Client: Which residue stands out at this site on the bacterial Stage VI sporulation protein F? I have a nanobody design against it.
Target: MDIKGKIEEIVERVKADKDFSSKFMSDPVKAVESVIGIDLPDAQINALIDGVKAKLTADKAGDMLGSIKKLF
Starting nanobody: EVQLVESGGGTVQPGGSLRLSCEVSGTTRIIFAMGWDRQAPGKQRELVATIELFDPPEYADSVKGRFAISRDKDKNTVYLEMNNLKPEDTAVYYCDVRLLDARVMVEHRSWGQGTQVTVSS

Modelled complex:
Amino acid sequence: MDIKGKIEEIVERVKADKDFSSKFMSDPVKAVESVIGIDLPDAQINALIDGVKAKLTADKAGDMLGSIKKLF
Amino acid sequence: EVQLVESGGGTVQPGGSLRLSCEVSGTTRIIFAMGWDRQAPGKQRELVATIELFDPPEYADSVKGRFAISRDKDKNTVYLEMNNLKPEDTAVYYCDVRLLDARVMVEHRSWGQGTQVTVSS
């Protein structure tokens, strides 16, 4: 699975799984690490977290309400 | 702006060894692949070795078993150990980095300035 696929997996879990969504909001580093399964430097983990947040914002631009907005 | 600093090139006799390094800095993007290309005079640039986040290293057939690529996770540095060098390995070697701007899901590719490797008797 490539890096784009990992980002998409995290995004879909945040949308669909309330337990994972709560984990992502409280400790996004651990949430991301649980999906990607490899160690990355902190800067790259933060870039991945930022990408997940940006994708969630973009996806809500036509269909999602208030709870997704509060992630940002 | 991303910066790539290459080092380790030089002149060696056939059968010799060199170690190239490339340090990547100045970016907040995800570095999802690091590697080395080379270009000999009058030839097309070719992939020598690459290492990606989730896959084992890959090598061009011509260098397999002689070259080893590795990555320093803590420093965003990639290395190429070149052993049993041959005259046909003579080329400019370029650090080759692929980045993902995850906020827009756009890939970017960047090359270093190149370092000369010369194998001659």

Consultant: Target I3, a helical isoleucine that every CDR loop reaches in the starting model. Around it, the site offers the charged K4 and K6, the hydrophobic I7, I38, L40 and L48, and the polar Q44. Nanobody numbering is sequential along the chain. Every structure and effect on binding here comes from computation, not experiment. Each mutant is built on and compared with the best design so far, which I call the reference.

Client: Would you expect E107R to loosen this binder's hold on the target?

Consultant: Yes, it is predicted to loosen. Binder E107, in CDR3, forms a salt bridge with target K4. Arginine reverses the charge and probably repels that lysine, although the mutant's pose is too uncertain to show it. The starting design remains the reference.

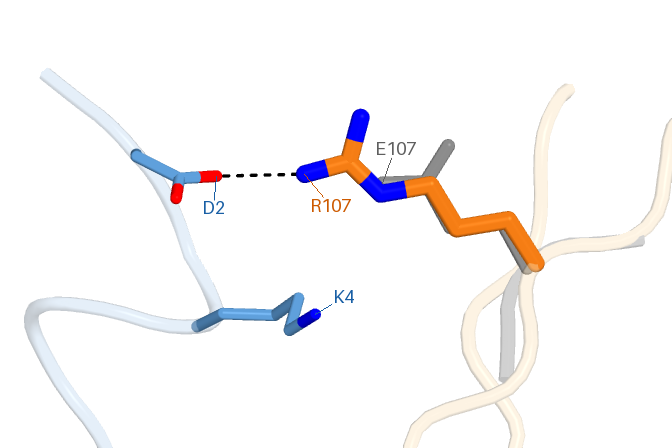
E107R beside target D2 and K4, with the old side chain gray, the new one orange and target residues blue. Here and below, any dashes link polar atoms that lie close in one sampled model; the description keeps to bonds found in a majority of the models.

Client: Would F54A likely compromise the hold?

Consultant: Unlikely; the predicted hold stays about the same. Binder F54, in CDR2, lies against target M1, D2, I3, K6 and I38, which alanine could hardly cover. The mutant has no reliable pose, and the old contacts don't explain why losing the ring costs so little. F54 stays.

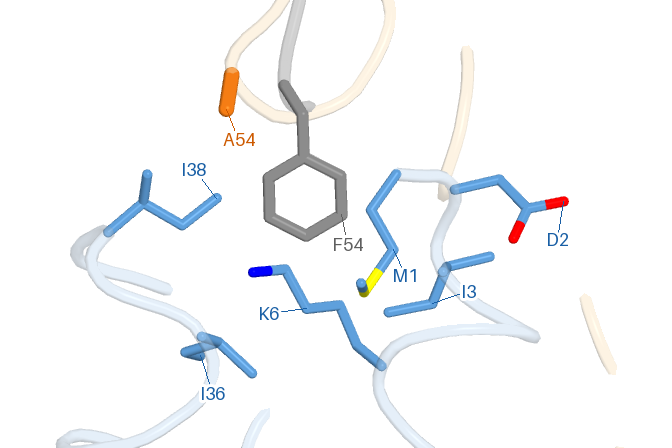
F54A laid onto the earlier pose, near target M1, I3, K6 and I38.

Client: Estimate whether I30L/F32Y improves, impairs or maintains binding.

Consultant: It likely maintains predicted binding. In CDR1, binder I30 touches target I3, A47 and L48, whereas leucine touches I3 and Q44. Position 32 meets target I3 with either ring. Binder I31 gains a backbone hydrogen bond to target Q44, while binder F54 loses target D2. The gains and losses seem to cancel, and neither edit is kept.

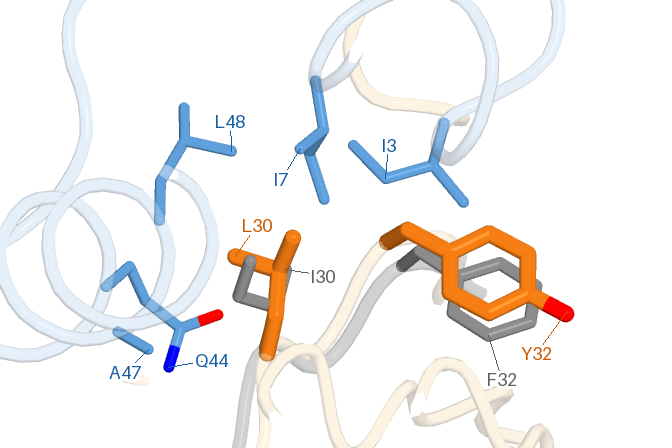
I30L/F32Y with target I3, Q44, A47 and L48.

Client: Do you expect L53T to loosen the hold?

Consultant: Yes, the computed hold is looser. Binder L53, in CDR2, rests against target I3 and L40. Threonine is shorter and more polar, so it presumably covers these hydrophobic side chains less well, though its placement is uncertain. Leucine stays.

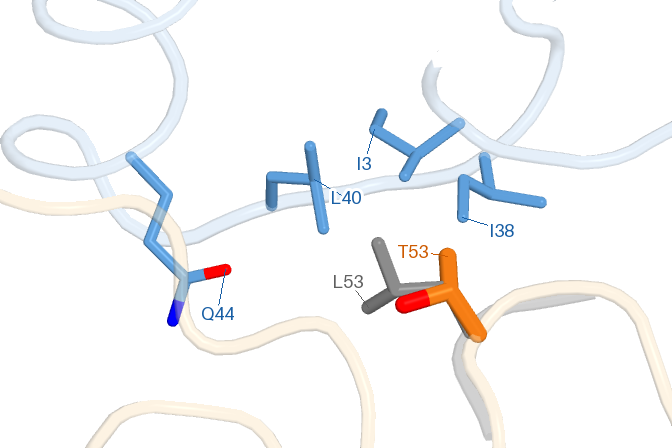
L53T laid onto the earlier pose, near target I3, I38 and L40.

Client: Would the pair I31Y/L53T compromise it?

Consultant: Yes, it is predicted to. Binder I31, in CDR1, only grazes target Q44, and the mutant gives no dependable picture of the tyrosine or threonine. Since L53T is unfavorable alone, I can only say that I31Y fails to rescue it. Both are dropped.

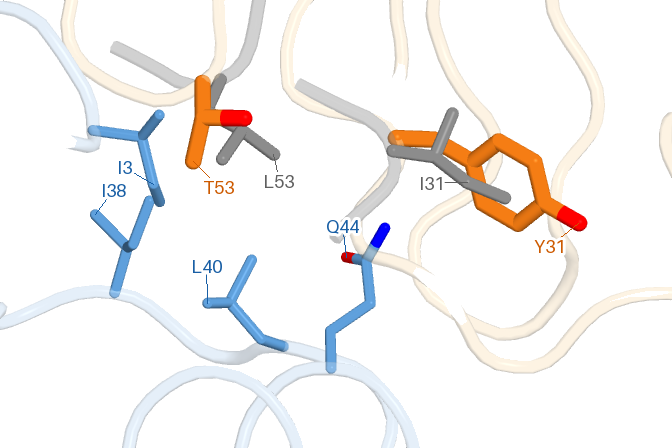
I31Y/L53T with target I3, I38, L40 and Q44.

Client: Does F54Y improve, impair or maintain binding?

Consultant: It improves predicted binding. Tyrosine keeps the ring's contacts with target M1, D2, I3, K6 and I38, and also reaches I36, hydrogen-bonding to its backbone. The added hydroxyl plausibly anchors the ring there. Binder I31 also gains a backbone hydrogen bond to target Q44, while binder I30, L100 and R103 give up target A47, I3 and A54, respectively. This mutant becomes the reference.

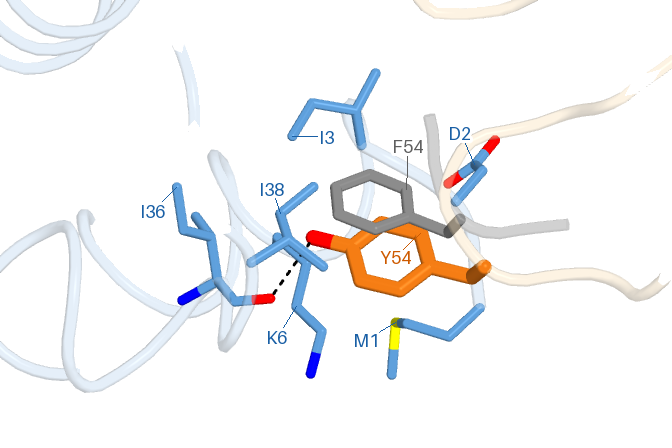
F54Y among target M1, D2, I3, K6, I36 and I38.

Client: Would you expect Y54F/V106I to loosen the hold?

Consultant: Yes, in the model it loosens. Binder position 54 loses target M1 and I36, hydrogen bond included, although binder L100 and R103 regain target I3 and A54. Position 106, in CDR3, has no lasting target contact with either side chain. I suspect the missing hydroxyl, but this pair cannot separate the edits. Neither is kept.

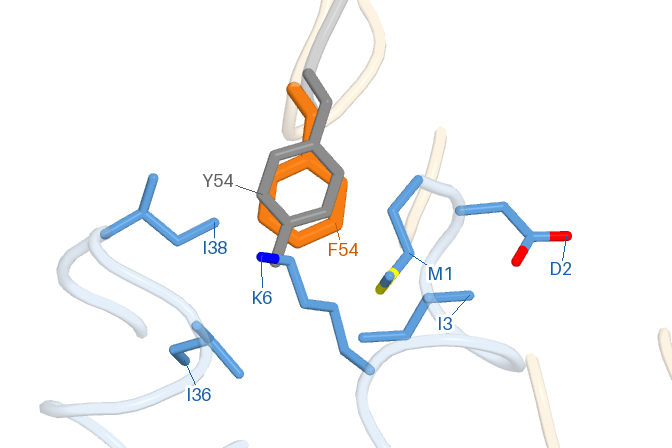
The Y54F edit with target M1, K6, I36 and I38.

Client: Is I30F/E52D likely to compromise the hold?

Consultant: No, the predicted hold tightens. Binder I30 touches target I3 and L48; the larger phenylalanine keeps both and extends to L40 and Q44. Binder framework K73 also comes to lie against target L40, while binder Y54 loses target I3 and N76 loses its hydrogen bond to target Q44. Position 52, in CDR2, makes no steady contact either way. The ring looks like the contributor, but the edits arrive together, and both enter the reference.

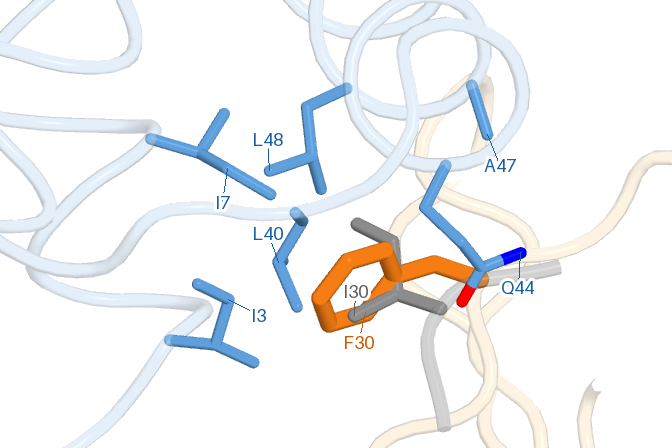
The I30F edit among target I3, L40, Q44 and L48.

Client: What is your estimate for Y54L/L100R?

Consultant: Predicted binding is greatly impaired. Binder Y54 touches target M1 and I38 and bonds to the I36 backbone, which a leucine side chain cannot do. In CDR3, binder L100 leans on target K4, so arginine there may set like charges together. Either could matter, and the pose is unresolved. The reference stands.

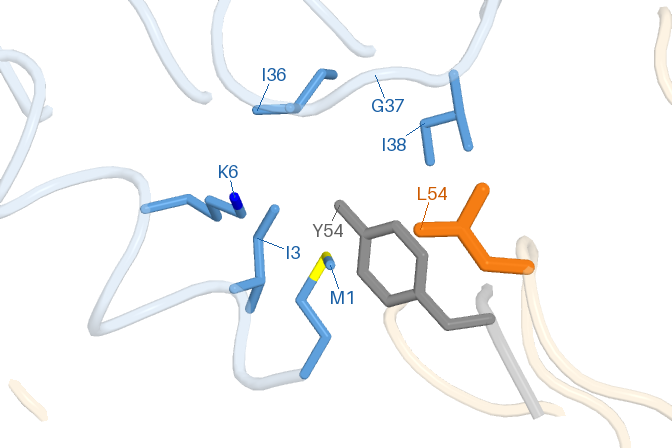
The Y54L edit laid onto the earlier pose, near target M1, I36 and I38.

Client: Would L53R/Y54E loosen the hold?

Consultant: Yes, it is expected to loosen greatly. Binder L53 touches target I3 and I38; arginine leaves I3, lies along I38, L40 and Q44, and hydrogen-bonds to Q44. Glutamate at 54 still meets target M1 and I38 but lacks the bond to I36, and binder K73 loses target L40. Charges on this largely hydrophobic surface probably cost more than the new bond returns. Both edits are discarded.

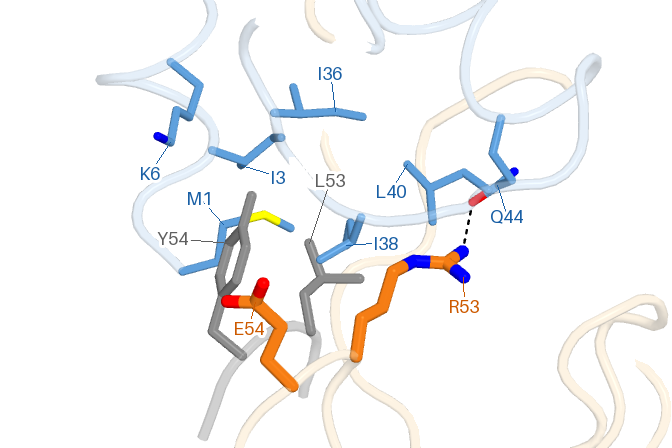
L53R/Y54E with target I3, I36, I38, L40 and Q44.

Client: Would F32G likely compromise the hold?

Consultant: Unlikely; the computed hold tightens. Binder F32 only brushes target I3, and glycine makes no steady contact. Binder L53 loses target I3, and E107 loses target K4 along with the salt bridge, so the contacts don't explain the gain. Perhaps removing the ring lets CDR1 settle more comfortably. F32G joins the reference.

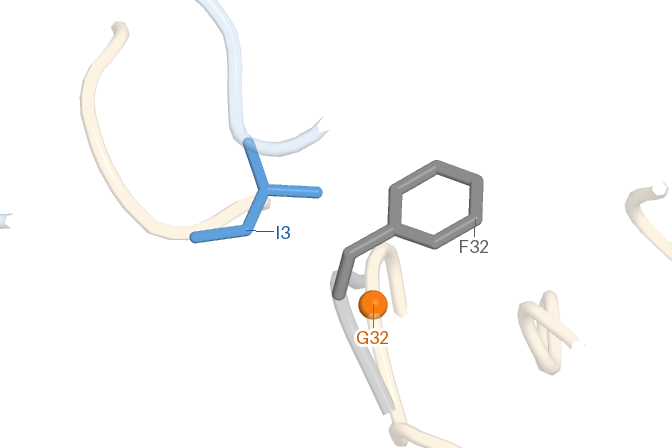
F32G beside target I3.

Client: Estimate the effect of Y54F alone on binding.

Consultant: It likely impairs it, by the predictions. Binder Y54 now touches target D2, K6 and I38 and bonds to the I36 backbone. Phenylalanine touches M1, I3, I36 and I38 without that bond, and binder L53 picks up target L40. Only the hydroxyl is removed, which supports the idea that its hydrogen bond matters. Tyrosine stays.

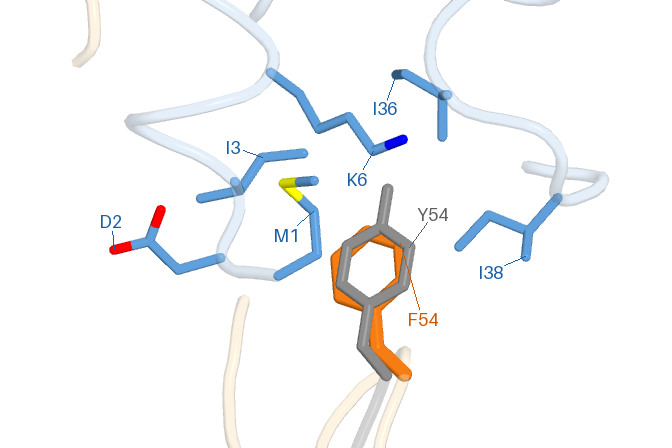
Y54F among target D2, I3, K6, I36 and I38.

Client: Would you expect F30I to loosen the hold?

Consultant: Yes, the predicted loss is large. Isoleucine keeps target I3 and L48 but no longer reaches L40 or Q44, and binder K73 loses target L40 too. Binder L53 regains target I3 and N76 its bond to target Q44, evidently without compensating. With D52 still present, this isolates the value of the phenylalanine, which stays.

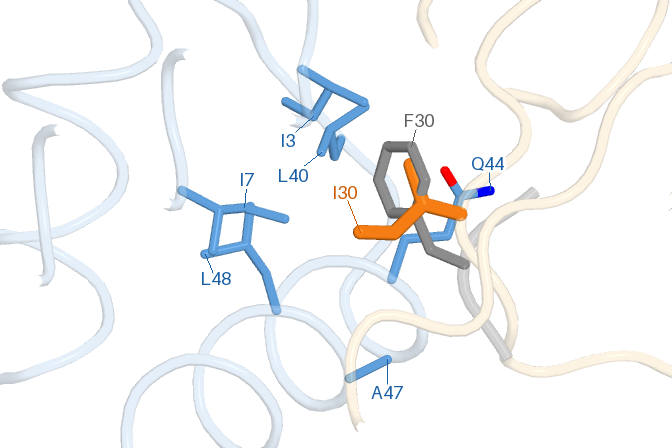
F30I among target I3, L40, Q44 and L48.

Client: Is L100D likely to compromise the hold?

Consultant: Yes, severely, in the prediction. Binder L100 rests against target K4, and aspartate might seem a natural partner for a lysine. But lysine also has a long hydrocarbon stem, and leucine may suit that better than a short, charged side chain does. The mutant cannot be placed with confidence, and it is set aside.

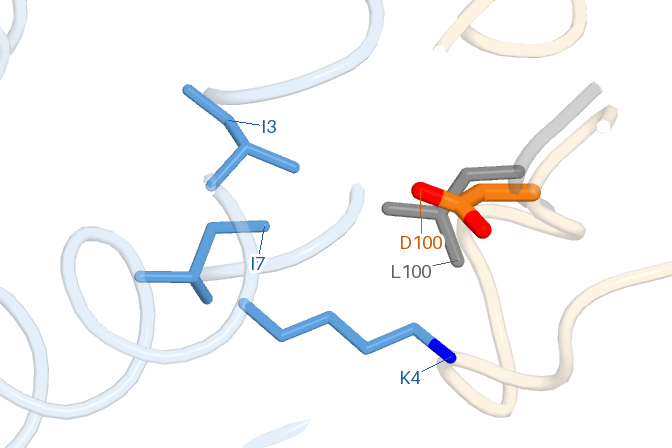
L100D near target I3, K4 and I7.

Client: Does L100E improve, impair or maintain binding?

Consultant: It strongly impairs predicted binding. Glutamate keeps the leucine's contact with target K4 and adds I3, but no salt bridge appears, and binder R103 loses target D50. An unpaired charge beside a hydrophobic residue is probably costly. With both acids faring badly, this position seems to prefer a nonpolar side chain, and L100 remains.

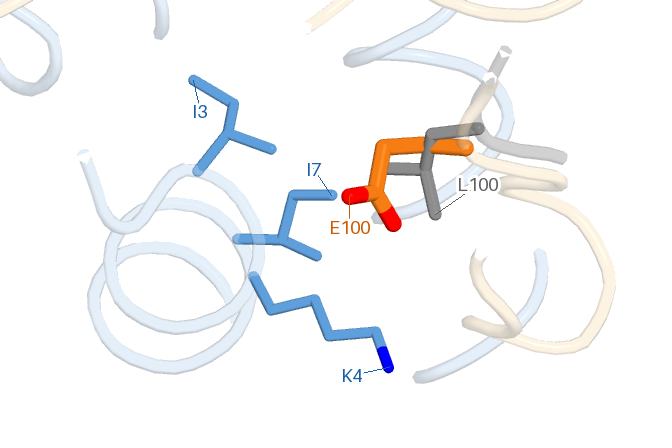
L100E near target I3, K4 and I7.

Client: Do you expect F30L to loosen the hold?

Consultant: Yes, the modelled hold is far looser. Binder F30 spans target I3, L40, Q44 and L48, while the leucine mutant has no trustworthy pose. Leucine, like isoleucine, is hydrophobic but presumably too small to cover that span. The reference is unchanged.

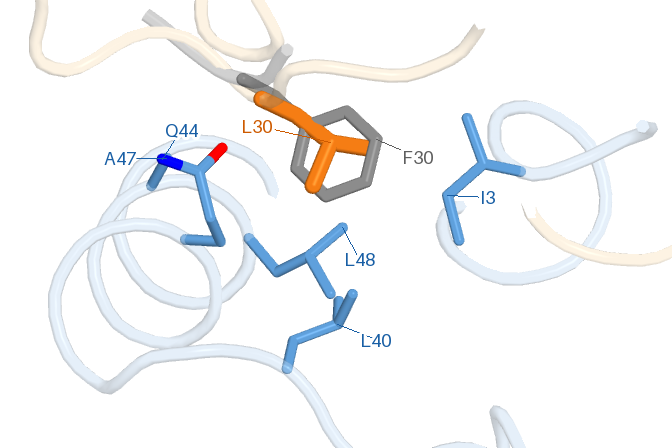
F30L with target I3, L40, Q44 and L48.

Client: Would F30I/Y54F compromise it?

Consultant: Yes, the computed hold is much weaker. The binder gives up both the ring that reaches target L40 and Q44 and the hydroxyl that bonds to target I36. The new contacts are unclear, but each edit is unfavorable alone, and combining them brings no recovery. Neither is kept.

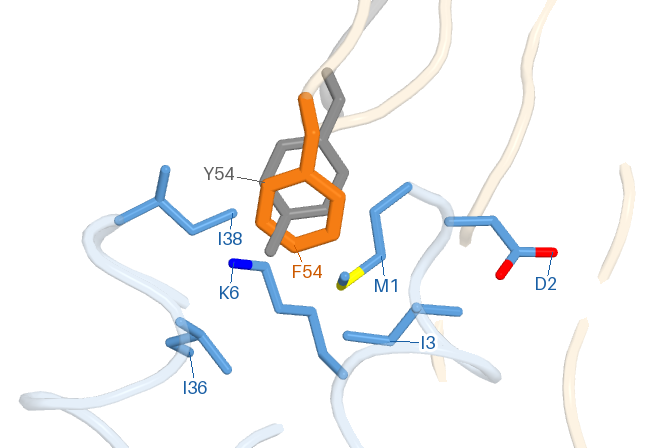
The Y54F edit with target D2, K6, I36 and I38.

Client: How do you estimate R103L affects binding?

Consultant: It is predicted to impair it. Binder R103, in CDR3, lies against target D50 and A54, and leucine retains only D50. Arginine's length may help, as may its positive charge near the aspartate, though no salt bridge is modelled. Arginine stays.

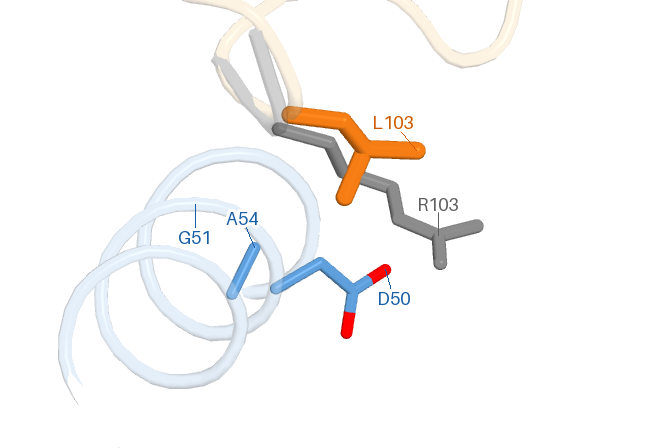
R103L near target D50, G51 and A54.

Client: Would you expect F30M to loosen the hold?

Consultant: Yes, by a wide margin in the prediction. Methionine is long and hydrophobic, but flexible, without the broad, flat face that binder F30 presents to target I3, L40, Q44 and L48. Its pose is uncertain, so shape is only the likely explanation. F30 is retained.

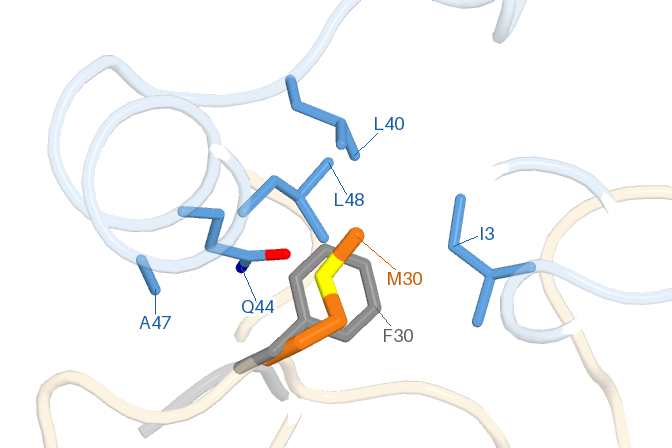
F30M with target I3, L40, Q44 and L48.

Client: Which design comes out best overall?

Consultant: The one carrying I30F/F32G/E52D/F54Y. It is predicted to bind far better than the starting design, with moderate confidence in the modelled interface.
Final nanobody: EVQLVESGGGTVQPGGSLRLSCEVSGTTRFIGAMGWDRQAPGKQRELVATIDLYDPPEYADSVKGRFAISRDKDKNTVYLEMNNLKPEDTAVYYCDVRLLDARVMVEHRSWGQGTQVTVSS

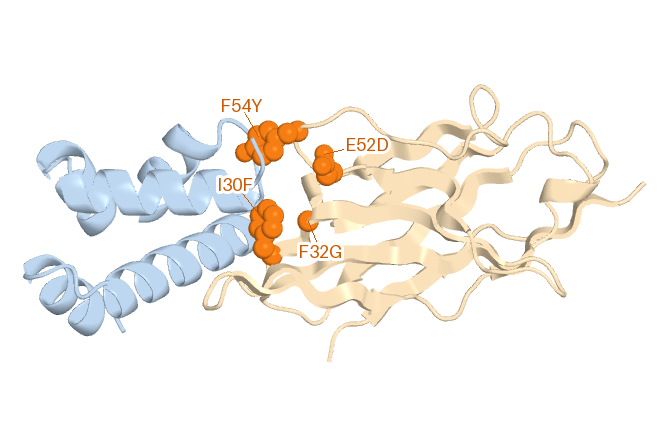
The final complex, with the target pale blue, the binder pale orange and side chains that differ from the start as orange spheres.

Client: What does this target want from a binder?

Consultant: The predictions favor two aromatic anchors: phenylalanine at binder position 30, across target I3, L40, Q44 and L48, and tyrosine at 54, against target D2, K6 and I38 and hydrogen-bonded to the I36 backbone. They also favor leucine at 53 beside target I38, leucine at 100 against target K4, arginine at 103 near target D50 and A54, and glycine over phenylalanine at 32. Binder I31, K73 and M105 complete the modelled interface at target Q44, L40, and K4 with I7, respectively, but are never changed alone. Nor is the effect of D52 isolated.

The predictions argue against aliphatic replacements for the ring at 30, removing the hydroxyl at 54, threonine at 53, acids at 100 and leucine at 103. Charging 53 and 54 together is also disfavored, as is arginine at 107, even though the best design does without the original salt bridge there. On this site, the models mainly favor well-fitted nonpolar surface with a hydrogen bond to the target's backbone.